Editing an antibody Fv against a cupin domain protein

The target is a cupin domain-containing protein from Actinomycetota, and its sequence may cover just one domain: MSKYTILNLGDVENVAPKFQMPEGMDVRFPRRDLGCTLGGVGVEKLPPGVRQPFGHTHSRQEEIYVIAEGSGRIKLDDEVHELRPWDILRIGPGVMRNLEAGSDGITVIAFGAPLGEENDGEIVPGWWTD

The starting binder is an antibody Fv: VH: QVQLQQSGAELVRPGTSVKMSCKAAGYTFTNAYVGWIKQRPGHGLEWIGDILPDKGKTNYNEKFKVKATLTADTSSVTAYMQLSSLTSEDSAIYYCTRQSFIMVIYWGQGTLVTVSA VL: DIVMTQSPSSLAMSVGQKVTLSCKSSQSLLLWDDIMVALAWYQQKPGQSPKMLVYFDPNRESGVPDRFIGSGSGTDFTLTISSVQAEDLADYFCQQFETLPQTFGAGTKLELK

The predicted pose of the binder on its target:
Amino acid sequence: MSKYTILNLGDVENVAPKFQMPEGMDVRFPRRDLGCTLGGVGVEKLPPGVRQPFGHTHSRQEEIYVIAEGSGRIKLDDEVHELRPWDILRIGPGVMRNLEAGSDGITVIAFGAPLGEENDGEIVPGWWTD
Amino acid sequence: QVQLQQSGAELVRPGTSVKMSCKAAGYTFTNAYVGWIKQRPGHGLEWIGDILPDKGKTNYNEKFKVKATLTADTSSVTAYMQLSSLTSEDSAIYYCTRQSFIMVIYWGQGTLVTVSA
Amino acid sequence: DIVMTQSPSSLAMSVGQKVTLSCKSSQSLLLWDDIMVALAWYQQKPGQSPKMLVYFDPNRESGVPDRFIGSGSGTDFTLTISSVQAEDLADYFCQQFETLPQTFGAGTKLELK
Repeated sequence: MSKYTILNLGDVENVAPKFQMPEGMDVRFPRRDLGCTLGGVGVEKLPPGVRQPFGHTHSRQEEIYVIAEGSGRIKLDDEVHELRPWDILRIGPGVMRNLEAGSDGITVIAFGAPLGEENDGEIVPGWWTD
Repeated sequence: QVQLQQSGAELVRPGTSVKMSCKAAGYTFTNAYVGWIKQRPGHGLEWIGDILPDKGKTNYNEKFKVKATLTADTSSVTAYMQLSSLTSEDSAIYYCTRQSFIMVIYWGQGTLVTVSA
Repeated sequence: DIVMTQSPSSLAMSVGQKVTLSCKSSQSLLLWDDIMVALAWYQQKPGQSPKMLVYFDPNRESGVPDRFIGSGSGTDFTLTISSVQAEDLADYFCQQFETLPQTFGAGTKLELK
């Protein structure tokens, strides 16, 4: 029934502890809390030096990442790129991606569309190795 | 290569306790949960709980919360499980595991515990 | 706790036949904003520890033959062995890792006729 929803991110569950993510990670998926039907949004905060413990890819979804705070690196397939505040990335389907925070941590806002059917992705634990 | 080397078989009496070990190699012991799983013939696999070695943080299946105690020693790269107040229901093979997320990836060879009067 | 129900409990097959094993969960296993399936499949041969075949269904573990195919959605999952080999005789277990406690199905024993 609602034509719009307004929430504060602080009221959205941090799911990182539930999945035993590295200490200090904060991961929130407000899509359902907002009632989104066409696209989704997630917000990830990685504390200094922390790397996401997996890479992942989407088979249909295009994602846009906005670096809201801090710095870090992202591995996209075979390439590693530096990230700074207000970098904006488009990541197409099929590209493997994995984030790592720099010395100040990193906050990434991720948008994805279209919202998929059941399984739109693959997760590869430990994908990014030095 | 990830390796989990478990202590040998135990033959024990009802009402006693047993402590088994799981020595890890081939990965960063402090950064991954060590899980414990019970297997009895006809009862399948039951997750007992896990421990994150560097913090000593534990999660227990409610069914085993009184029965099992999980500890870890980072200096010897070894995780331990103690089972208390043993009964015949505790006769089983017990596996230690290395977990990613809460998914079990690597299994030790198992420790057979036989509780016999 | 999430209940995992496997069927059949045992199955006898001839080499070369297609085998389909069923696993059903009492709740949805979608996680990480519904983009991945928190289900794994394990093979256990007699006298051995379980070995992972499939993780985050339908992803196949490295070194696992491509005849092993995980599939399914939501609460209904299958492991298909497209052409059974003698070496595939084992017990097969599904496992959910959507939430704690982790839970396993009771297993399916695959036997040769």

Binder residues carry H: for the heavy chain or L: for the light chain, numbered sequentially along each chain, and unprefixed residues belong to the target. All structures and binding outcomes here come from computation, with nothing measured in an experiment.

The site combines a nonpolar surface around F19, M21, V27, F29 and F54, the positive side chains of K18, R31 and R32, the polar Q20, and a stretch running through I123 and P125. The starting binder meets it chiefly with CDR-L1 and CDR-H3. Each trial edits the reference, meaning the best design so far, and is compared with it.

Trial 1. Together, L:D33G, L:D34S and L:F56K are predicted to decrease affinity for the target. In the reference, the CDR-L1 aspartates both form salt bridges with R31, L:D34 also pairs with R32, and L:F56 in CDR-L2 rests against I123. The variant cannot be placed reliably, so its contacts are unknown. Removing negative charge beside arginines and putting lysine against a nonpolar residue are both plausible costs. The reference stands.

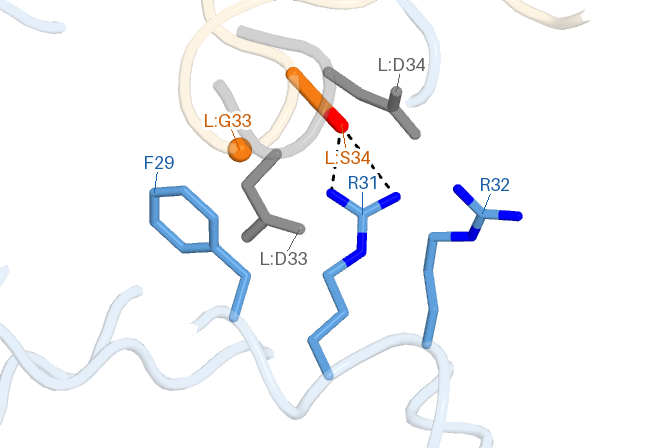
L:D34S and L:D33G near target F29, R31 and R32, with old side chains in gray, new ones in orange and target residues in blue. The close-ups each come from a single predicted structure, whose polar contacts are dashed; the description keeps to bonds found in a majority of the models.

Trial 2. In the H:Y33D, L:D33N and L:D34F variant, the modelled interaction is weakened. H:D33 in CDR-H1 keeps the tyrosine's contact with Q20 and adds a hydrogen bond. L:N33 still touches F29, while L:F34 lies against R31 and L115 and makes a backbone hydrogen bond with D120. Neither is charged, however, so their salt bridges disappear, and L:W32 also loses F54. The new contacts apparently fail to cover these losses, and the edits are dropped.

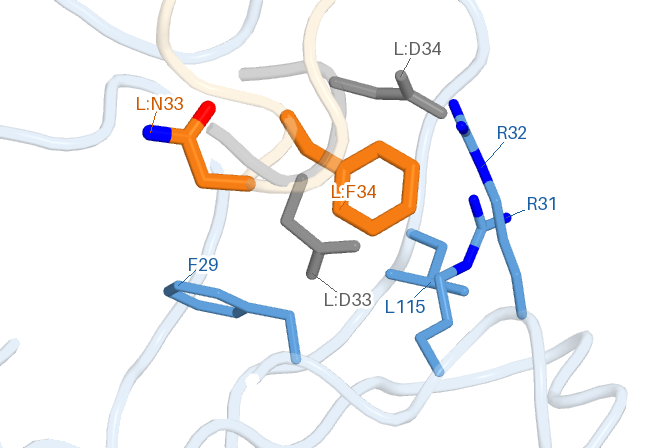
L:D34F and L:D33N beside target F29, R31, R32 and L115.

Trial 3. Next come L:W32V, L:D33H and L:N59H, and this variant is expected to bind worse. The tryptophan spans F19, M21, V27, F29 and F54, whereas the small valine reaches only F29. L:H33 trades the R31 salt bridge for contact with G40 and a hydrogen bond to the V41 backbone. L:H59 in CDR-L2 gains a hydrogen bond to the G121 backbone. Lost nonpolar coverage and charge pairing probably outweigh these additions, and the reference is unchanged.

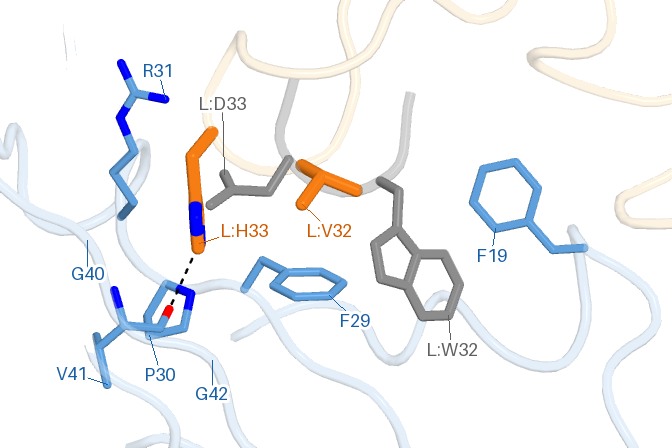
L:D33H and L:W32V with target F19, F29, R31, G40 and V41.

Trial 4. Applied to the reference, H:F29L is predicted to be binding-neutral. Neither phenylalanine nor leucine at this CDR-H1 position keeps a consistent hold on the target, which likely explains the result. A contact appears elsewhere, between L:L30 and E118, without evident benefit. The edit is not kept.

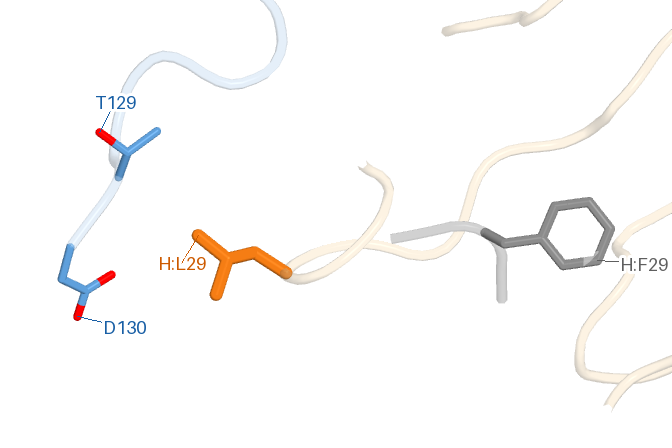
H:F29L with target T129 and D130, the old binder laid onto the new pose.

Trial 5. The L:N59L edit seems to do nothing to computed binding. The asparagine only grazes E122 and I123, and leucine settles against E122. A nonpolar side chain has no charge or hydrogen bond to offer glutamate, so the closer contact may be worth little. L:N59 stays.

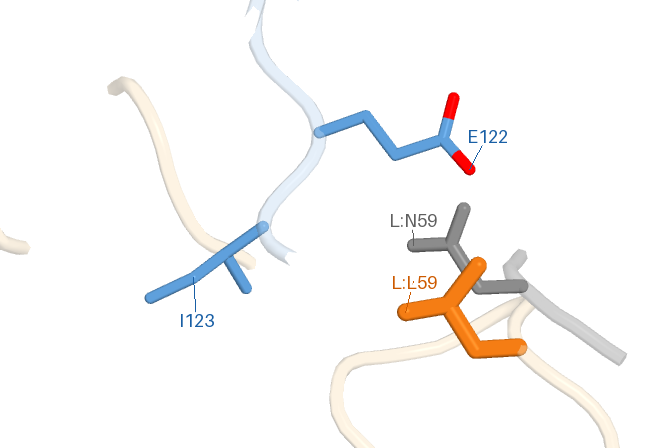
L:N59L next to target E122 and I123.

Trial 6. Within the binder, H:F101L, L:I35L and L:P58V together increase predicted affinity. H:L101 in CDR-H3 retains the phenylalanine's contacts with M21 and F54. L:L35 in CDR-L1 gives up a backbone hydrogen bond with G121 but spreads across H56, H58, G121 and I123, while L:V58 in CDR-L2 stays clear of the target. Nearby, H:Q99 gains a hydrogen bond to Q20 and H:I102 reaches F19. The leucines may let both loops fit more closely, though no single edit can be credited. This variant becomes the reference.

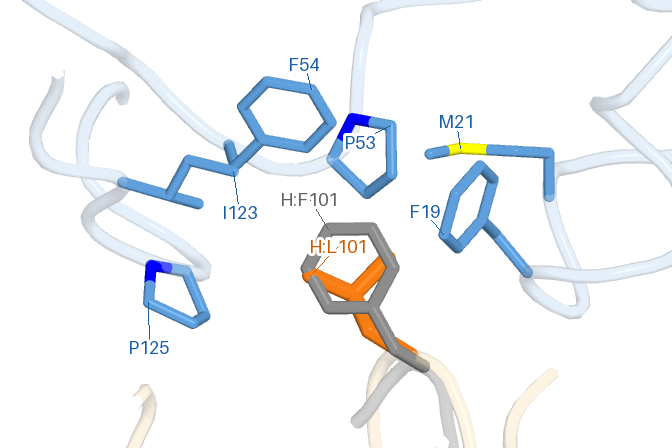
H:F101L among target F19, M21, P53, F54, I123 and P125.

Trial 7. With H:N59F, L:Y55S and L:E98D, the computed interaction is greatly weakened. H:F59 in CDR-H2 makes firmer contact with Q20, but serine at the framework position L:55 cannot reach P125 as tyrosine does. In CDR-L3, aspartate is one methylene shorter than glutamate, and the K18 salt bridge fades to a marginal contact. H:Q99 also loses its hydrogen bond, and L:L35 loses H56 and I123. Side-chain reach probably matters here, and the edits are discarded.

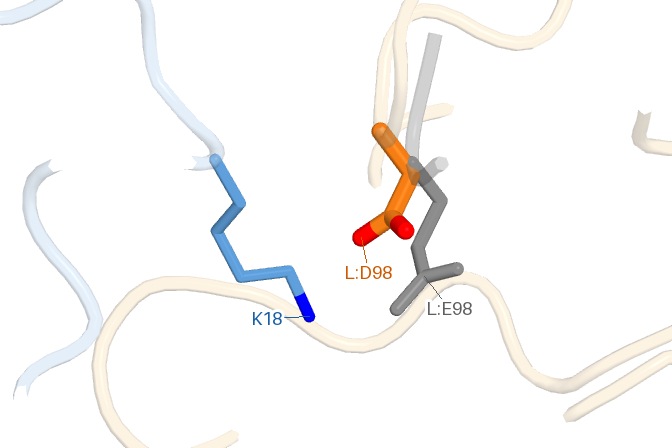
L:E98D beside target K18.

Trial 8. The H:S100Y variant is expected to bind the target better. Serine at this CDR-H3 position scarcely reaches P125. Tyrosine lies against that proline and hydrogen-bonds to the P53 backbone, although neighboring H:L101 loses F54. Because the edit comes alone, the gain belongs to it, probably because tyrosine supplies both a ring to cover proline and a polar group within reach of the backbone. It joins the reference.

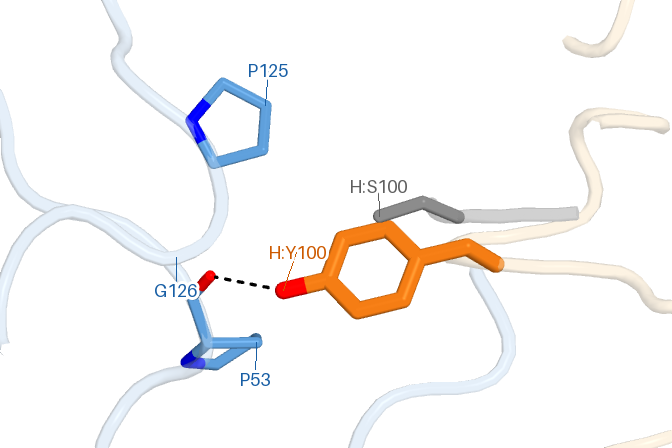
H:S100Y with target P53, P125 and G126.

Trial 9. Applied to the reference, L:F97Y is neutral for modelled binding. The CDR-L3 phenylalanine makes no lasting target contact, and tyrosine merely brushes F19. The added hydroxyl appears to find no useful partner, and L:F97 is retained.

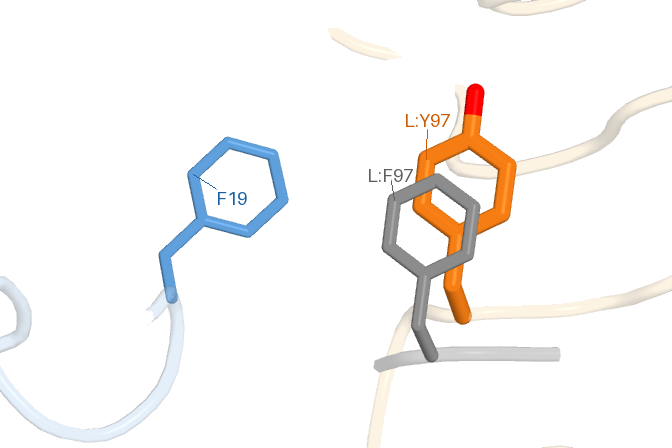
L:F97Y near target F19.

Trial 10. The combination of H:D50W, H:L101K and H:I102T seems to hurt predicted binding badly. In the reference, H:D50 in CDR-H2 hydrogen-bonds to Q20, H:L101 touches M21 and P53, and H:I102 touches F19 and Q20. No dependable pose emerges for the variant. The likely problem is mismatched chemistry: a bulky ring replaces a small polar partner, while charged and polar side chains replace nonpolar ones. None is carried forward.

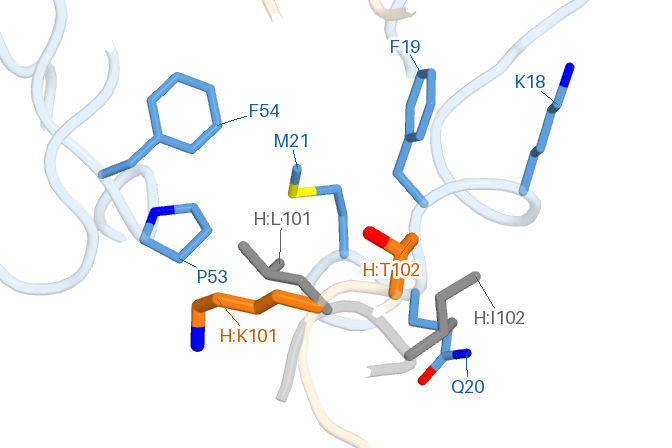
H:L101K and H:I102T with target F19, Q20, M21, P53 and F54.

Trial 11. Together, H:N59T, L:W32F and L:D33S decrease predicted affinity. H:T59 gives up only a faint contact with Q20. L:F32 touches F19, M21 and F29 but misses V15, V27 and F54, which tryptophan covers, and L:S33 cannot form the R31 salt bridge. The smaller ring and missing charge are both plausible causes, and a new backbone hydrogen bond from H:I102 to Q20 does not rescue the variant. The reference holds.

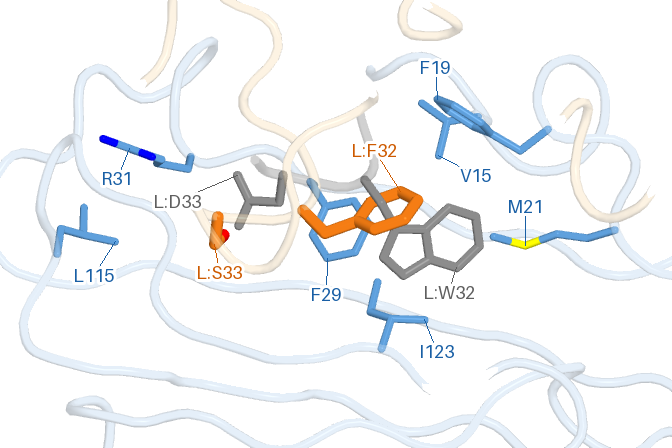
L:W32F and L:D33S with target V15, F19, M21, F29 and R31.

Trial 12. In the L:L31A, L:W32Y and L:T99E variant, the modelled interaction is strengthened. L:A31 still touches F19 despite its smaller size. L:Y32 keeps V15, M21, V27, F29 and F54 and also reaches F19, while L:E99 in CDR-L3 brings a negative charge just within reach of K18. New backbone hydrogen bonds link H:I102 with F19 and L:E98 with K18. Unlike valine and phenylalanine, tyrosine preserves broad coverage here, but the edits share the credit. All three enter the reference.

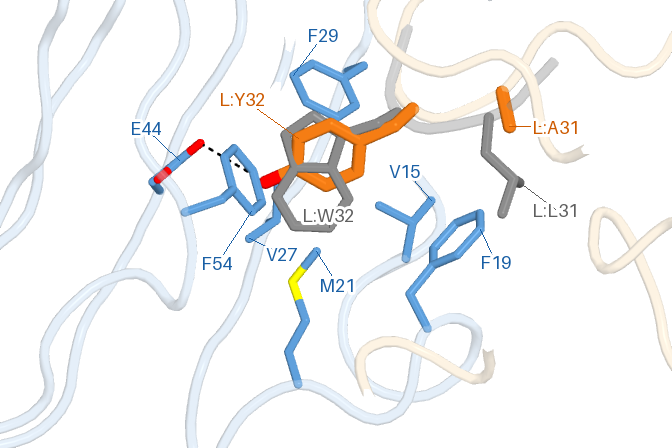
L:W32Y and L:L31A against target V15, F19, M21, V27, F29 and F54.

Trial 13. The variant with H:Q99R, H:Y100T and H:L101Y is expected to bind far worse. H:R99 touches Q20 without glutamine's hydrogen bond, and H:T100 loses both P53 and P125. H:Y101 keeps M21 and P53 but exchanges P125 for P22. The damage spreads, as H:D50 loses its bond to Q20 and H:I102 separates from F19. This suggests that CDR-H3 fits as a unit, and the edits are rejected.

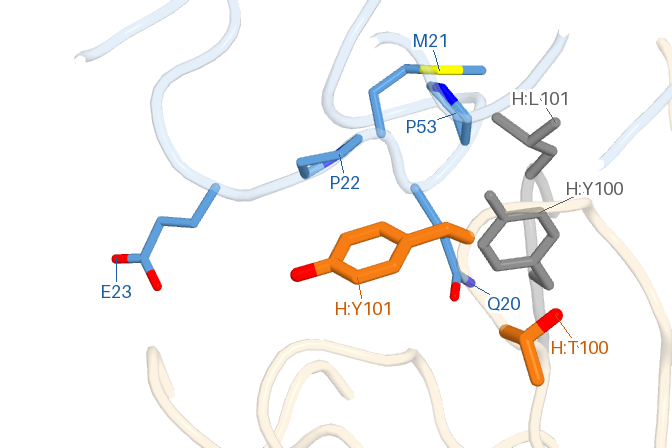
H:L101Y and H:Y100T with target Q20, M21, P22, E23 and P53, the old binder laid onto the new pose.

Trial 14. Applied to the reference, H:L101P, L:D33G and L:L35V strongly disfavor computed binding. H:P101 only skims the surface that leucine covers, L:G33 has no side chain to pair with R31, and L:V35 touches H58 and I123 but loses H56 and G121. H:I102 also loses F19, and L:Y55 loses P125. Proline and glycine may alter the loop shapes as well as remove contacts. The reference remains.

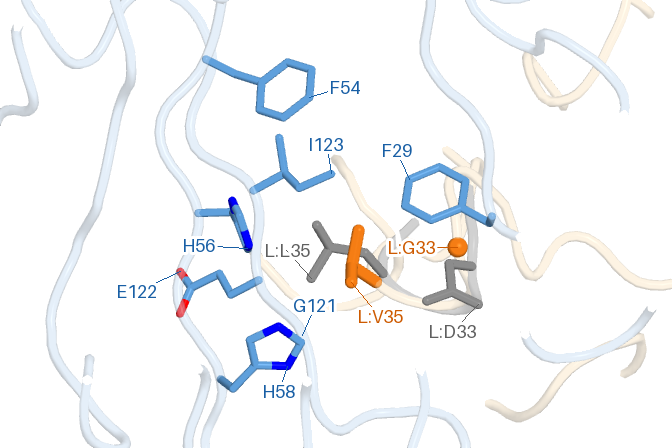
L:L35V and L:D33G with target F29, H56, H58, G121 and I123.

The best design is the trial 12 variant, carrying H:S100Y, H:F101L, L:L31A, L:W32Y, L:I35L, L:P58V and L:T99E. It is predicted to bind far better than the start, with a confidently modelled interface.

Its sequence is: VH: QVQLQQSGAELVRPGTSVKMSCKAAGYTFTNAYVGWIKQRPGHGLEWIGDILPDKGKTNYNEKFKVKATLTADTSSVTAYMQLSSLTSEDSAIYYCTRQYLIMVIYWGQGTLVTVSA VL: DIVMTQSPSSLAMSVGQKVTLSCKSSQSLLAYDDLMVALAWYQQKPGQSPKMLVYFDVNRESGVPDRFIGSGSGTDFTLTISSVQAEDLADYFCQQFEELPQTFGAGTKLELK

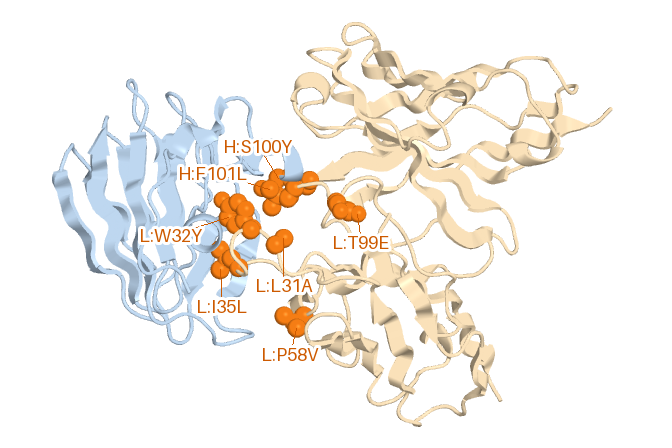
The final complex, with the target in pale blue, the binder in pale orange and side chains that differ from the start as orange spheres.

For this target, the predictions favor an aromatic at L:32 that covers the F19, M21 and F29 surface and extends to V27 and F54, as tyrosine and tryptophan do. They favor aspartates at L:33 and L:34 facing R31 and R32, and a glutamate at L:98 long enough to reach K18. Tyrosine at H:100, bridging P53 and P125, is the only gain isolated to one edit. Around it, the preferred design has nonpolar H:L101 and H:I102 against M21 and F19, polar H:D50 and H:Q99 bonding to Q20, and L:L35, L:Y55 and L:F56 covering the I123 and P125 stretch.

The predictions argue against removing those acids, shortening side chains that must reach the target, or putting positive charge or proline into this stretch of CDR-H3, though these warnings all rest on combined edits. Single edits at the interface margins, H:29, L:59 and L:97, bring no predicted gain.